The target was a phage-associated protein from Neisseria meningitidis, possibly a single domain of the full protein, and the binder was a nanobody of 117 residues.

Target sequence: MTTPTPKPENPNRYRARDLSCTEFTQHLNFHLGNAFKYIWRYKEKGGREDLEKALWHLRRQRDDAPKFKKLKNKLYFKLSEKLDACGFDTDTKQLLAAILYAATE

Starting nanobody: EVQLVESGGGLVQTGGSLRLSCTASGSTFFFLNMGWYRQVPGTQYELVAGIDFLGDTNYEDSVKGRFTISRDNAKNTLYLQMNSLKPEDTGMYYCAGRLFSRRTPSWGQGTQVTVSS

Predicted starting complex, target first:
């Protein structure tokens, strides 16, 4: 856990380290979960290579069309709220949100 | 929000060729469904060519065999190669992109293509 330095305007803000990737991926199937993980970490680990791995998983998800338990709307909105609190840059957050939305379909 | 910048338009004679480029800012490019649209002033936009984030393409019937859409993920760039140009290809060409699970696209500012007789 990053030692909190509470900002005056947002005392309840969660930091990304406090919300682990598994808080999200536990609700996703194999390919969507892996795509989520690679996007989650890419700026801190694999860079473009991680984005390519995420793309590979999304291609497999579409082409293999695996049966999976779809993310329910209540949980999708809860996870979206948690994601907003993680402090990701706009682009990374948009990609992760797109995975969560794809999981509802 | 992705920002898209088109280039490569210009004036060309019938039978000529042009290559349009569209460069995307940011890190979302790999996951965009993208396309080229065109508009003659006073008309509706029409899809010219599309390419999804997985690489599958589609073309408007009047450009099949003459235009080729492609993407280079390493350069964050979408291309439209336009061969055998005709005066009816004249118009403002726009790059558009949307994230694969979203419905609302972002649009570029457009680049003018003029094909003279």
């Amino acid at each position: 856990m990053t030692t909190p330095t509470p900002k005056p305007e947002n005392p309840n803000r969660y930091r990304a380290r406090d919300l682990s990737c598994t808080e999200f991926t536990q609700h996703l199937n194999f390919h969507l979960g892996n795509a989520f993980k690679y996007i989650w970490r890419y700026k801190e680990k694999g860079g473009r290579e991680d984005l390519e791995k995420a793309l590979w998983h999304l291609r497999r998800q579409r082409d293999d069309a695996p049966k999976f338990k779809k993310l329910k709307n209540k949980l999708y909105f809860k996870l979206s709220e948690k994601l907003d609190a993680c402090g990701f840059d706009t682009d990374t957050k948009q990609l992760l949100a797109a995975i969560l939305y794809a999981a509802t379909e | 929000e992705v920002q898209l910048v088109e280039s490569g338009g210009g004036l060309v004679q019938t039978g000529g060729s042009l290559r349009l480029s569209c460069t995307a800012s940011g890190s979302t490019f790999f996951f965009l469904n993208m396309g080229w649209y065109r508009q003659v002033p006073g008309t509706q936009y029409e899809l010219v060519a599309g390419i999804d984030f997985l690489g599958d393409t589609n073309y408007e019937d009047s450009v099949k065999g003459r235009f080729t859409i492609s993407r280079d993920n390493a350069k964050n760039t979408l291309y439209l190669q336009m061969n055998s140009l005709k005066p009816e290809d004249t118009g403002m060409y726009y790059c558009a992109g949307r994230l694969f699970s979203r419905r609302t696209p972002s649009w570029g500012q457009g680049t003018q293509v003029t094909v003279s007789s």

The site lay on the target's helices. It combined nonpolar residues, including Ile39, Leu51, Leu55, Leu58, Leu95 and Ala98, with charged ones, including Arg48, Glu52, Arg59, Arg62 and Asp91. All three of the nanobody's binding loops, CDR1, CDR2 and CDR3, reached it. Residues are numbered sequentially along each chain, without an antibody numbering scheme. Every structure and every effect on binding described here was computed, not measured. Each variant was made from the running best, initially the starting nanobody, and compared with it.

The CDR3 change p.Leu99Ala was predicted to weaken binding greatly. The binder's leucine had rested against the target's Gln94, and with alanine the model could no longer place the binder with confidence. The longer side chain may have provided packing that a methyl group could not, although that modest contact hardly explained so large a loss.

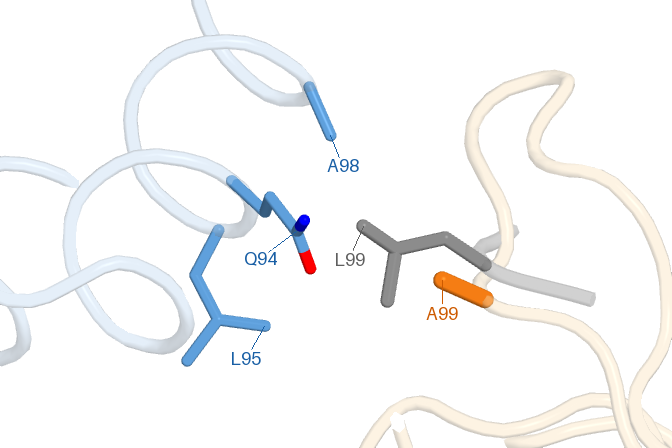
The binder's p.Leu99Ala beside target Gln94, Leu95 and Ala98, with the old side chain in gray, the new one in orange and the target's residues in blue. Dashes in these pictures mark polar contacts in a single prediction; a bond that most other predictions lack is treated as absent in the text.

With p.Phe31Asp in CDR1, engagement with the target was expected to be severely impaired. The binder's phenylalanine had sat in a hydrophobic pocket formed by the target's Ile39, Leu51, Ala54, Leu55, Leu58 and Leu95. The variant had no reliable modelled arrangement on the target. Aspartate would fill little of that pocket and give up water without finding a charged partner, a likely reason for the result.

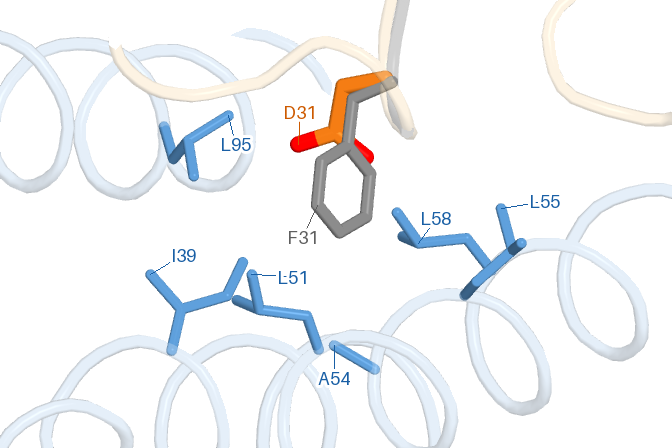
The binder's p.Phe31Asp, laid onto the earlier design's pose, among target Ile39, Leu51, Ala54, Leu55, Leu58 and Leu95.

When p.Ser101Asp was introduced into CDR3, predicted binding was essentially unchanged. The binder's serine had touched the target's Ala98 and hydrogen-bonded to its backbone. Aspartate lost the bond but stayed against Ala98 and also met the target's Tyr101. Either the bond mattered little or the new contact made up for it. The starting nanobody remained the running best.

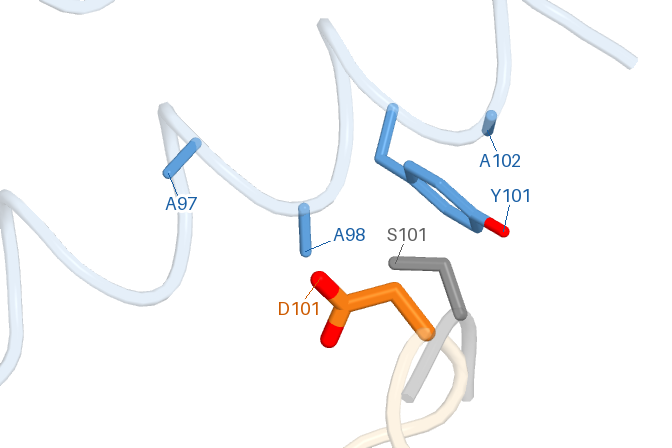
The binder's p.Ser101Asp near target Ala97, Ala98, Tyr101 and Ala102.

Predicted affinity for the CDR2 change p.Phe53Leu was badly compromised. The binder's phenylalanine had spanned the target's Leu55 and Leu58, whereas leucine reached only Leu55. A new contact between the binder's Phe100 and the target's Ile99 did not compensate. Hydrophobic character alone appeared insufficient here, and the ring's reach and broad face probably mattered.

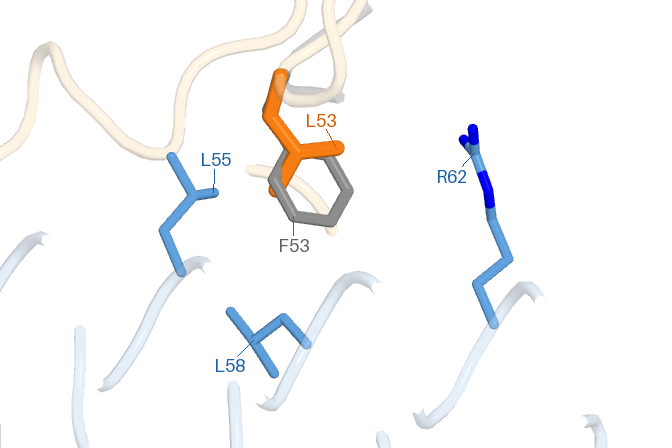
The binder's p.Phe53Leu with target Leu55, Leu58 and Arg62.

As for p.Phe100Pro in CDR3, this variant was modelled to bind more loosely. The binder's phenylalanine had lain against the target's Leu58 and Ala98, while proline only grazed the target's Tyr101. The binder's Ser101 gained contact with that tyrosine, but in CDR1, Ser27 lost a hydrogen bond to target Asp91 and Phe31 lost contact with target Ala54. Removing the large ring likely cost nonpolar packing, and proline's restricted backbone may have added to the disturbance.

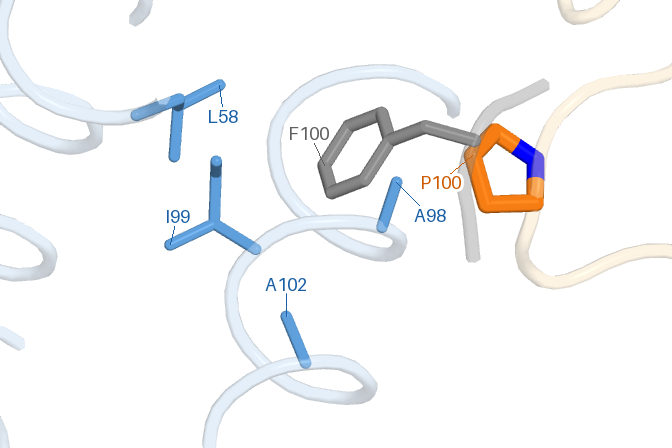
The binder's p.Phe100Pro with target Leu58, Ala98, Ile99 and Ala102.

Once p.Leu54Phe was introduced into CDR2, the predicted interaction weakened. The binder's leucine had lain against the target's Arg59 and Arg62, whose side chains offer nonpolar stems beneath their charged tips. Phenylalanine kept those contacts, reached the target's Leu55 and Leu58, and added a backbone hydrogen bond to Arg59. The contacts did not explain the outcome, since touching more of the target gave a poorer prediction.

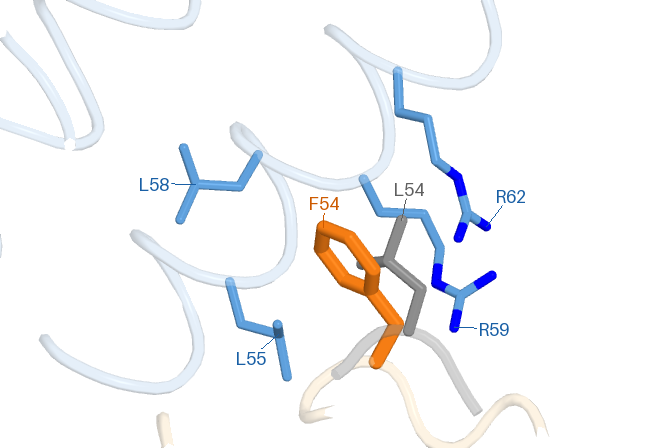
The binder's p.Leu54Phe with target Leu55, Leu58, Arg59 and Arg62.

The CDR3 change p.Ser101Leu reduced predicted binding. Leucine gave up both the serine's hydrogen bond and its contact with the target's Ala98, settling against the target's Tyr101 and Ala102 instead. Aspartate had lost the same bond without a penalty, so the bond alone was an unlikely explanation. A small polar residue that stayed close to Ala98 seemed to suit this position better than a bulkier nonpolar one.

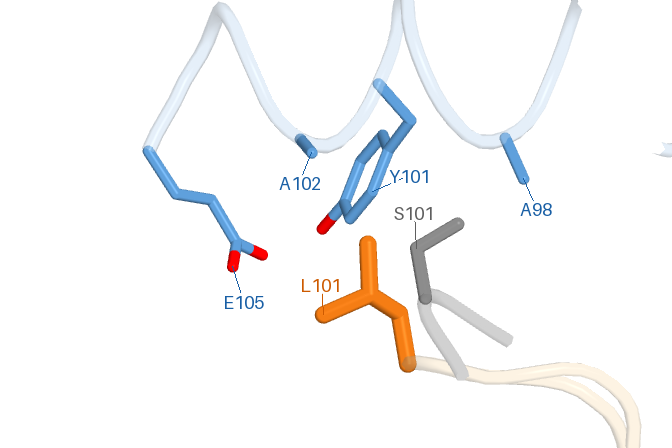
The binder's p.Ser101Leu near target Ala98, Tyr101, Ala102 and Glu105.

With p.Gly26Ser in CDR1, engagement was expected to be enhanced. The binder's glycine had only brushed the target's Asp91, and serine formed a hydrogen bond to it, a natural pairing of hydroxyl and carboxylate. The neighboring Ser27 gave up its own hydrogen bonds to Asp91, and the binder's framework residue Asn73 lost a backbone bond to target Arg48. In CDR3, Phe100 gained contact with target Ile99, and Ser101 with target Ala102. The benefit may therefore have come from a resettling of the interface as well as from the new bond. This variant became the running best.

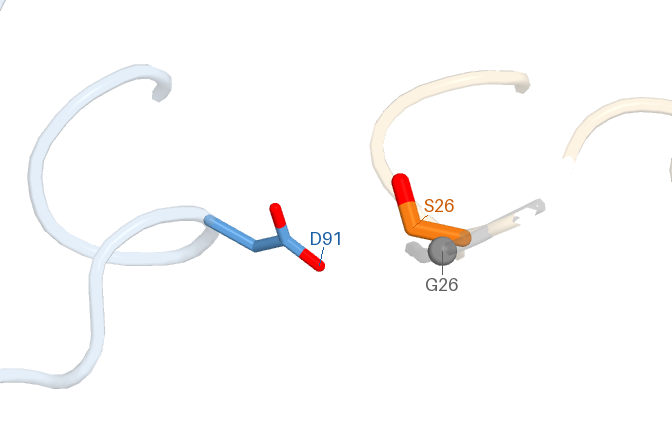
The binder's p.Gly26Ser beside target Asp91.

When p.Leu54Ile was introduced into CDR2 of the new running best, predicted binding was weakened. In this background, the binder's Leu54 made a backbone hydrogen bond to the target's Arg59 in addition to lying against Arg59 and Arg62. Isoleucine still touched both arginines but lost the bond, and the binder's Phe30 lost contact with target Leu55. Branching next to the backbone may have shifted the loop. Together with the phenylalanine result, this suggested a preference for leucine's particular shape.

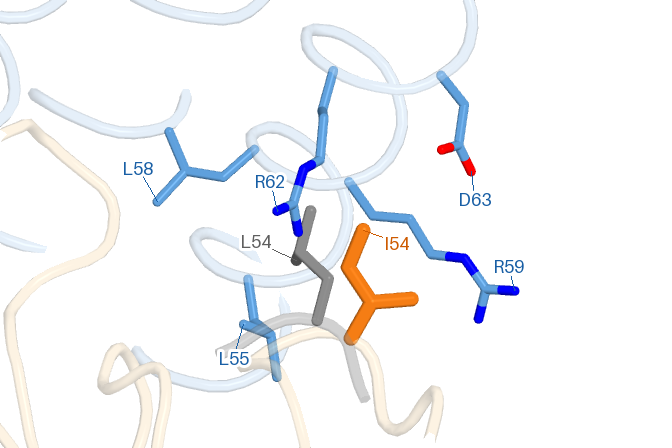
The binder's p.Leu54Ile with target Leu55, Leu58, Arg59, Arg62 and Asp63.

Predicted affinity for p.Arg102Lys in CDR3 was compromised. The binder's arginine had made only glancing contact with the target's Tyr76, Ala97, Ala98 and Tyr101, and lysine held no consistent contact at all. Since the charge was preserved, arginine's length or its flat guanidinium group may have been useful near the tyrosines, though such faint contacts were thin evidence.

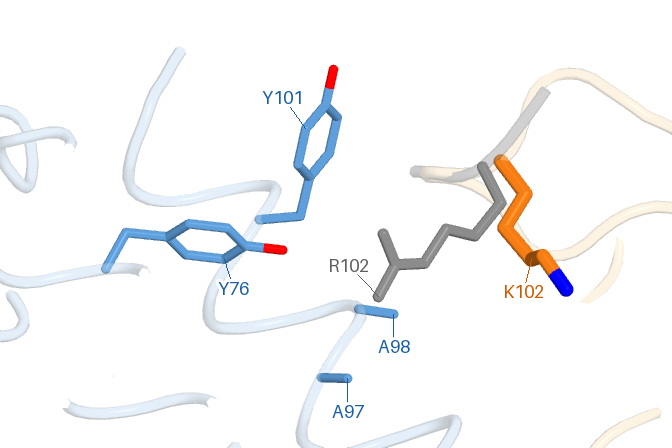
The binder's p.Arg102Lys near target Tyr76, Ala97, Ala98 and Tyr101.

As for p.Phe53Val in CDR2, the variant was modelled to bind far more loosely. Like leucine before it, valine retained the target's Leu55 but fell short of Leu58. The binder's adjacent Leu54 also lost its backbone hydrogen bond to target Arg59. Both smaller aliphatic residues thus pointed to a need for a side chain broad enough to cover the two target leucines.

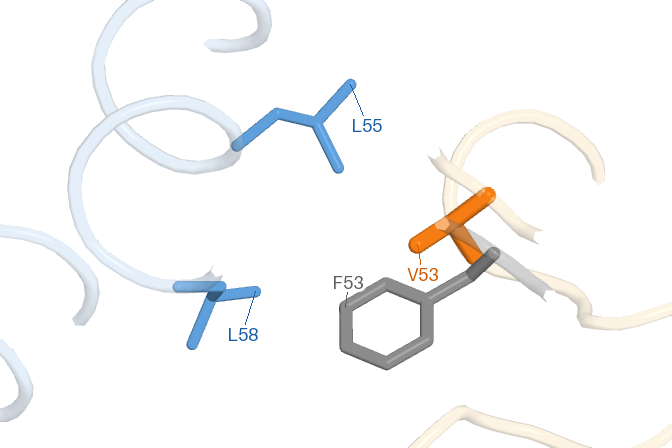
The binder's p.Phe53Val with target Leu55 and Leu58.

Once p.Asp52Ala was introduced into CDR2, the computed interaction weakened. The binder's aspartate had formed a salt bridge with the target's Arg62, and alanine had no lasting contact with the target. The binder's Asp56 also paired with that arginine, but apparently could not replace the lost negative charge on its own.

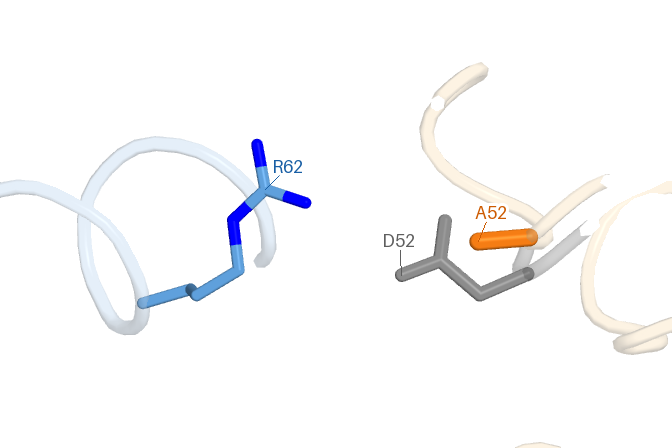
The binder's p.Asp52Ala beside target Arg62.

The CDR1 change p.Phe30Tyr strengthened predicted binding. In the running best, the binder's phenylalanine had rested against the target's Arg48, Leu51 and Leu55. Tyrosine kept these contacts and extended to the target's Glu52. In CDR3, Leu99 gained contact with target Ala98, and Arg102 with target Tyr101. A ring with a polar tip plausibly suited this border between leucines and charged residues, although no hydrogen bond from the hydroxyl was seen. The variant, carrying both Ser26 and Tyr30, became the running best.

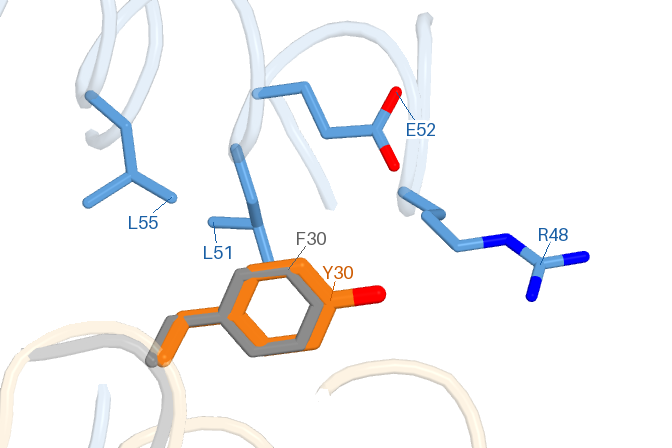
The binder's p.Phe30Tyr with target Arg48, Leu51, Glu52 and Leu55.

With p.Leu54Ile in this Tyr30 background, engagement was expected to be impaired. Isoleucine again stayed against the target's Arg59 and Arg62 while losing the backbone hydrogen bond to Arg59. Elsewhere, the binder's Tyr30, Leu99 and Phe100 lost contact with the target's Leu55, Ala98 and Ala102, respectively. The recurrence supported the idea that side-chain shape at this position affected how the whole binder was seated.

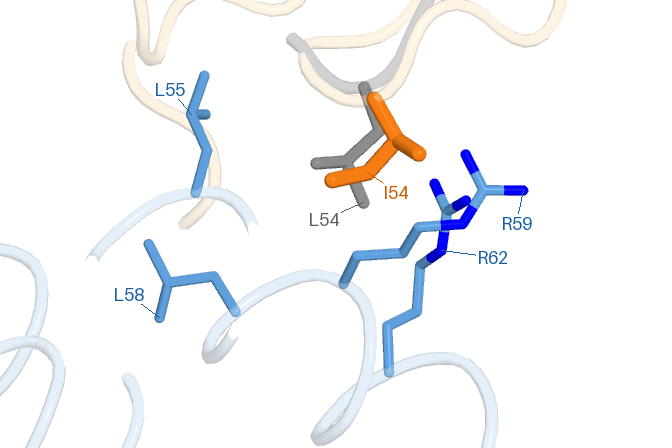
The binder's p.Leu54Ile with target Leu55, Leu58, Arg59 and Arg62.

When p.Phe31Tyr was introduced into CDR1, predicted binding was greatly weakened. Tyrosine touched the same pocket residues as phenylalanine and added a hydrogen bond to the backbone of the target's Leu51. The binder's Ser101 gained contact with target Ala98, while its Leu99 lost that contact and its Phe100 lost target Ala102. The new bond probably did not repay the cost of burying a hydroxyl in a snug hydrophobic space. As with aspartate, polarity seemed unwelcome here, even though the same hydroxyl had been favored one residue earlier.

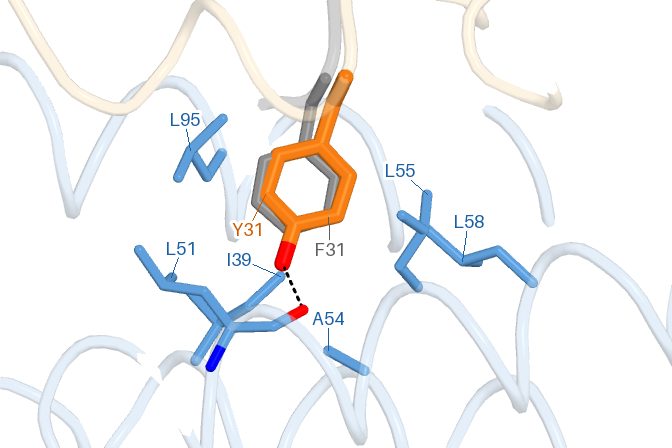
The binder's p.Phe31Tyr among target Ile39, Leu51, Ala54, Leu55, Leu58 and Leu95.

Predicted affinity for p.Phe100Leu in CDR3 was severely compromised. The binder's phenylalanine had covered the target's Leu58, Ala98, Ile99 and Ala102, and leucine kept only Ala98. The binder's Ser101 also lost its hydrogen bond to the Ala98 backbone and its contact with target Ala102, while Arg102 came away from target Tyr101. Taken with the proline result, this suggested that the ring both filled a nonpolar surface and held the loop in place.

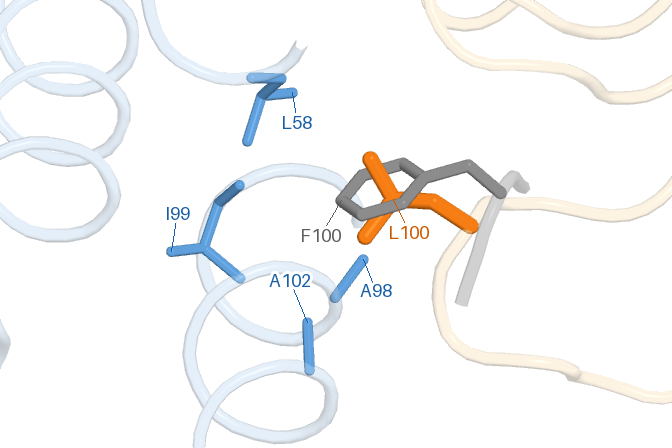
The binder's p.Phe100Leu with target Leu58, Ala98, Ile99 and Ala102.

The best design overall carried p.Gly26Ser and p.Phe30Tyr. It was predicted to bind far better than the starting nanobody, and its interface was modelled with confidence.

Final nanobody: EVQLVESGGGLVQTGGSLRLSCTASSSTFYFLNMGWYRQVPGTQYELVAGIDFLGDTNYEDSVKGRFTISRDNAKNTLYLQMNSLKPEDTGMYYCAGRLFSRRTPSWGQGTQVTVSS

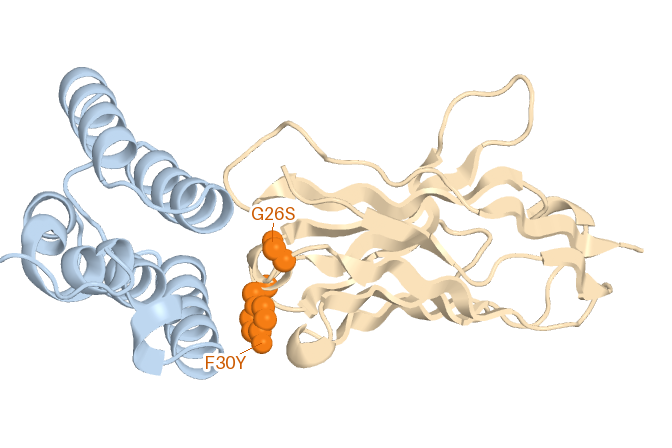
The whole final complex, with the target in pale blue, the binder in pale orange and the side chains that differ from the start as orange spheres.

The predictions favored a binder built around phenylalanines at positions 31, 53 and 100. The first filled the pocket between target Ile39, Leu51, Leu55 and Leu95, the second covered target Leu55 and Leu58, and the third joined target Leu58 to the surface around Ala98. Leucine was preferred at binder position 99, against target Gln94 and Ala98, and at position 54, against target Arg59 and Arg62.

Around that core, the predictions favored polar groups matched to their neighbors: the binder's Ser26 for target Asp91, Tyr30 beside target Arg48 and Glu52, and Asp52 for target Arg62. Binder position 101 accepted serine or aspartate, and position 102 did better with arginine than lysine. They argued against charge or a hydroxyl at binder position 31, smaller side chains at 53, 99 or 100, phenylalanine or isoleucine at 54, leucine at 101, and removal of the acid at 52.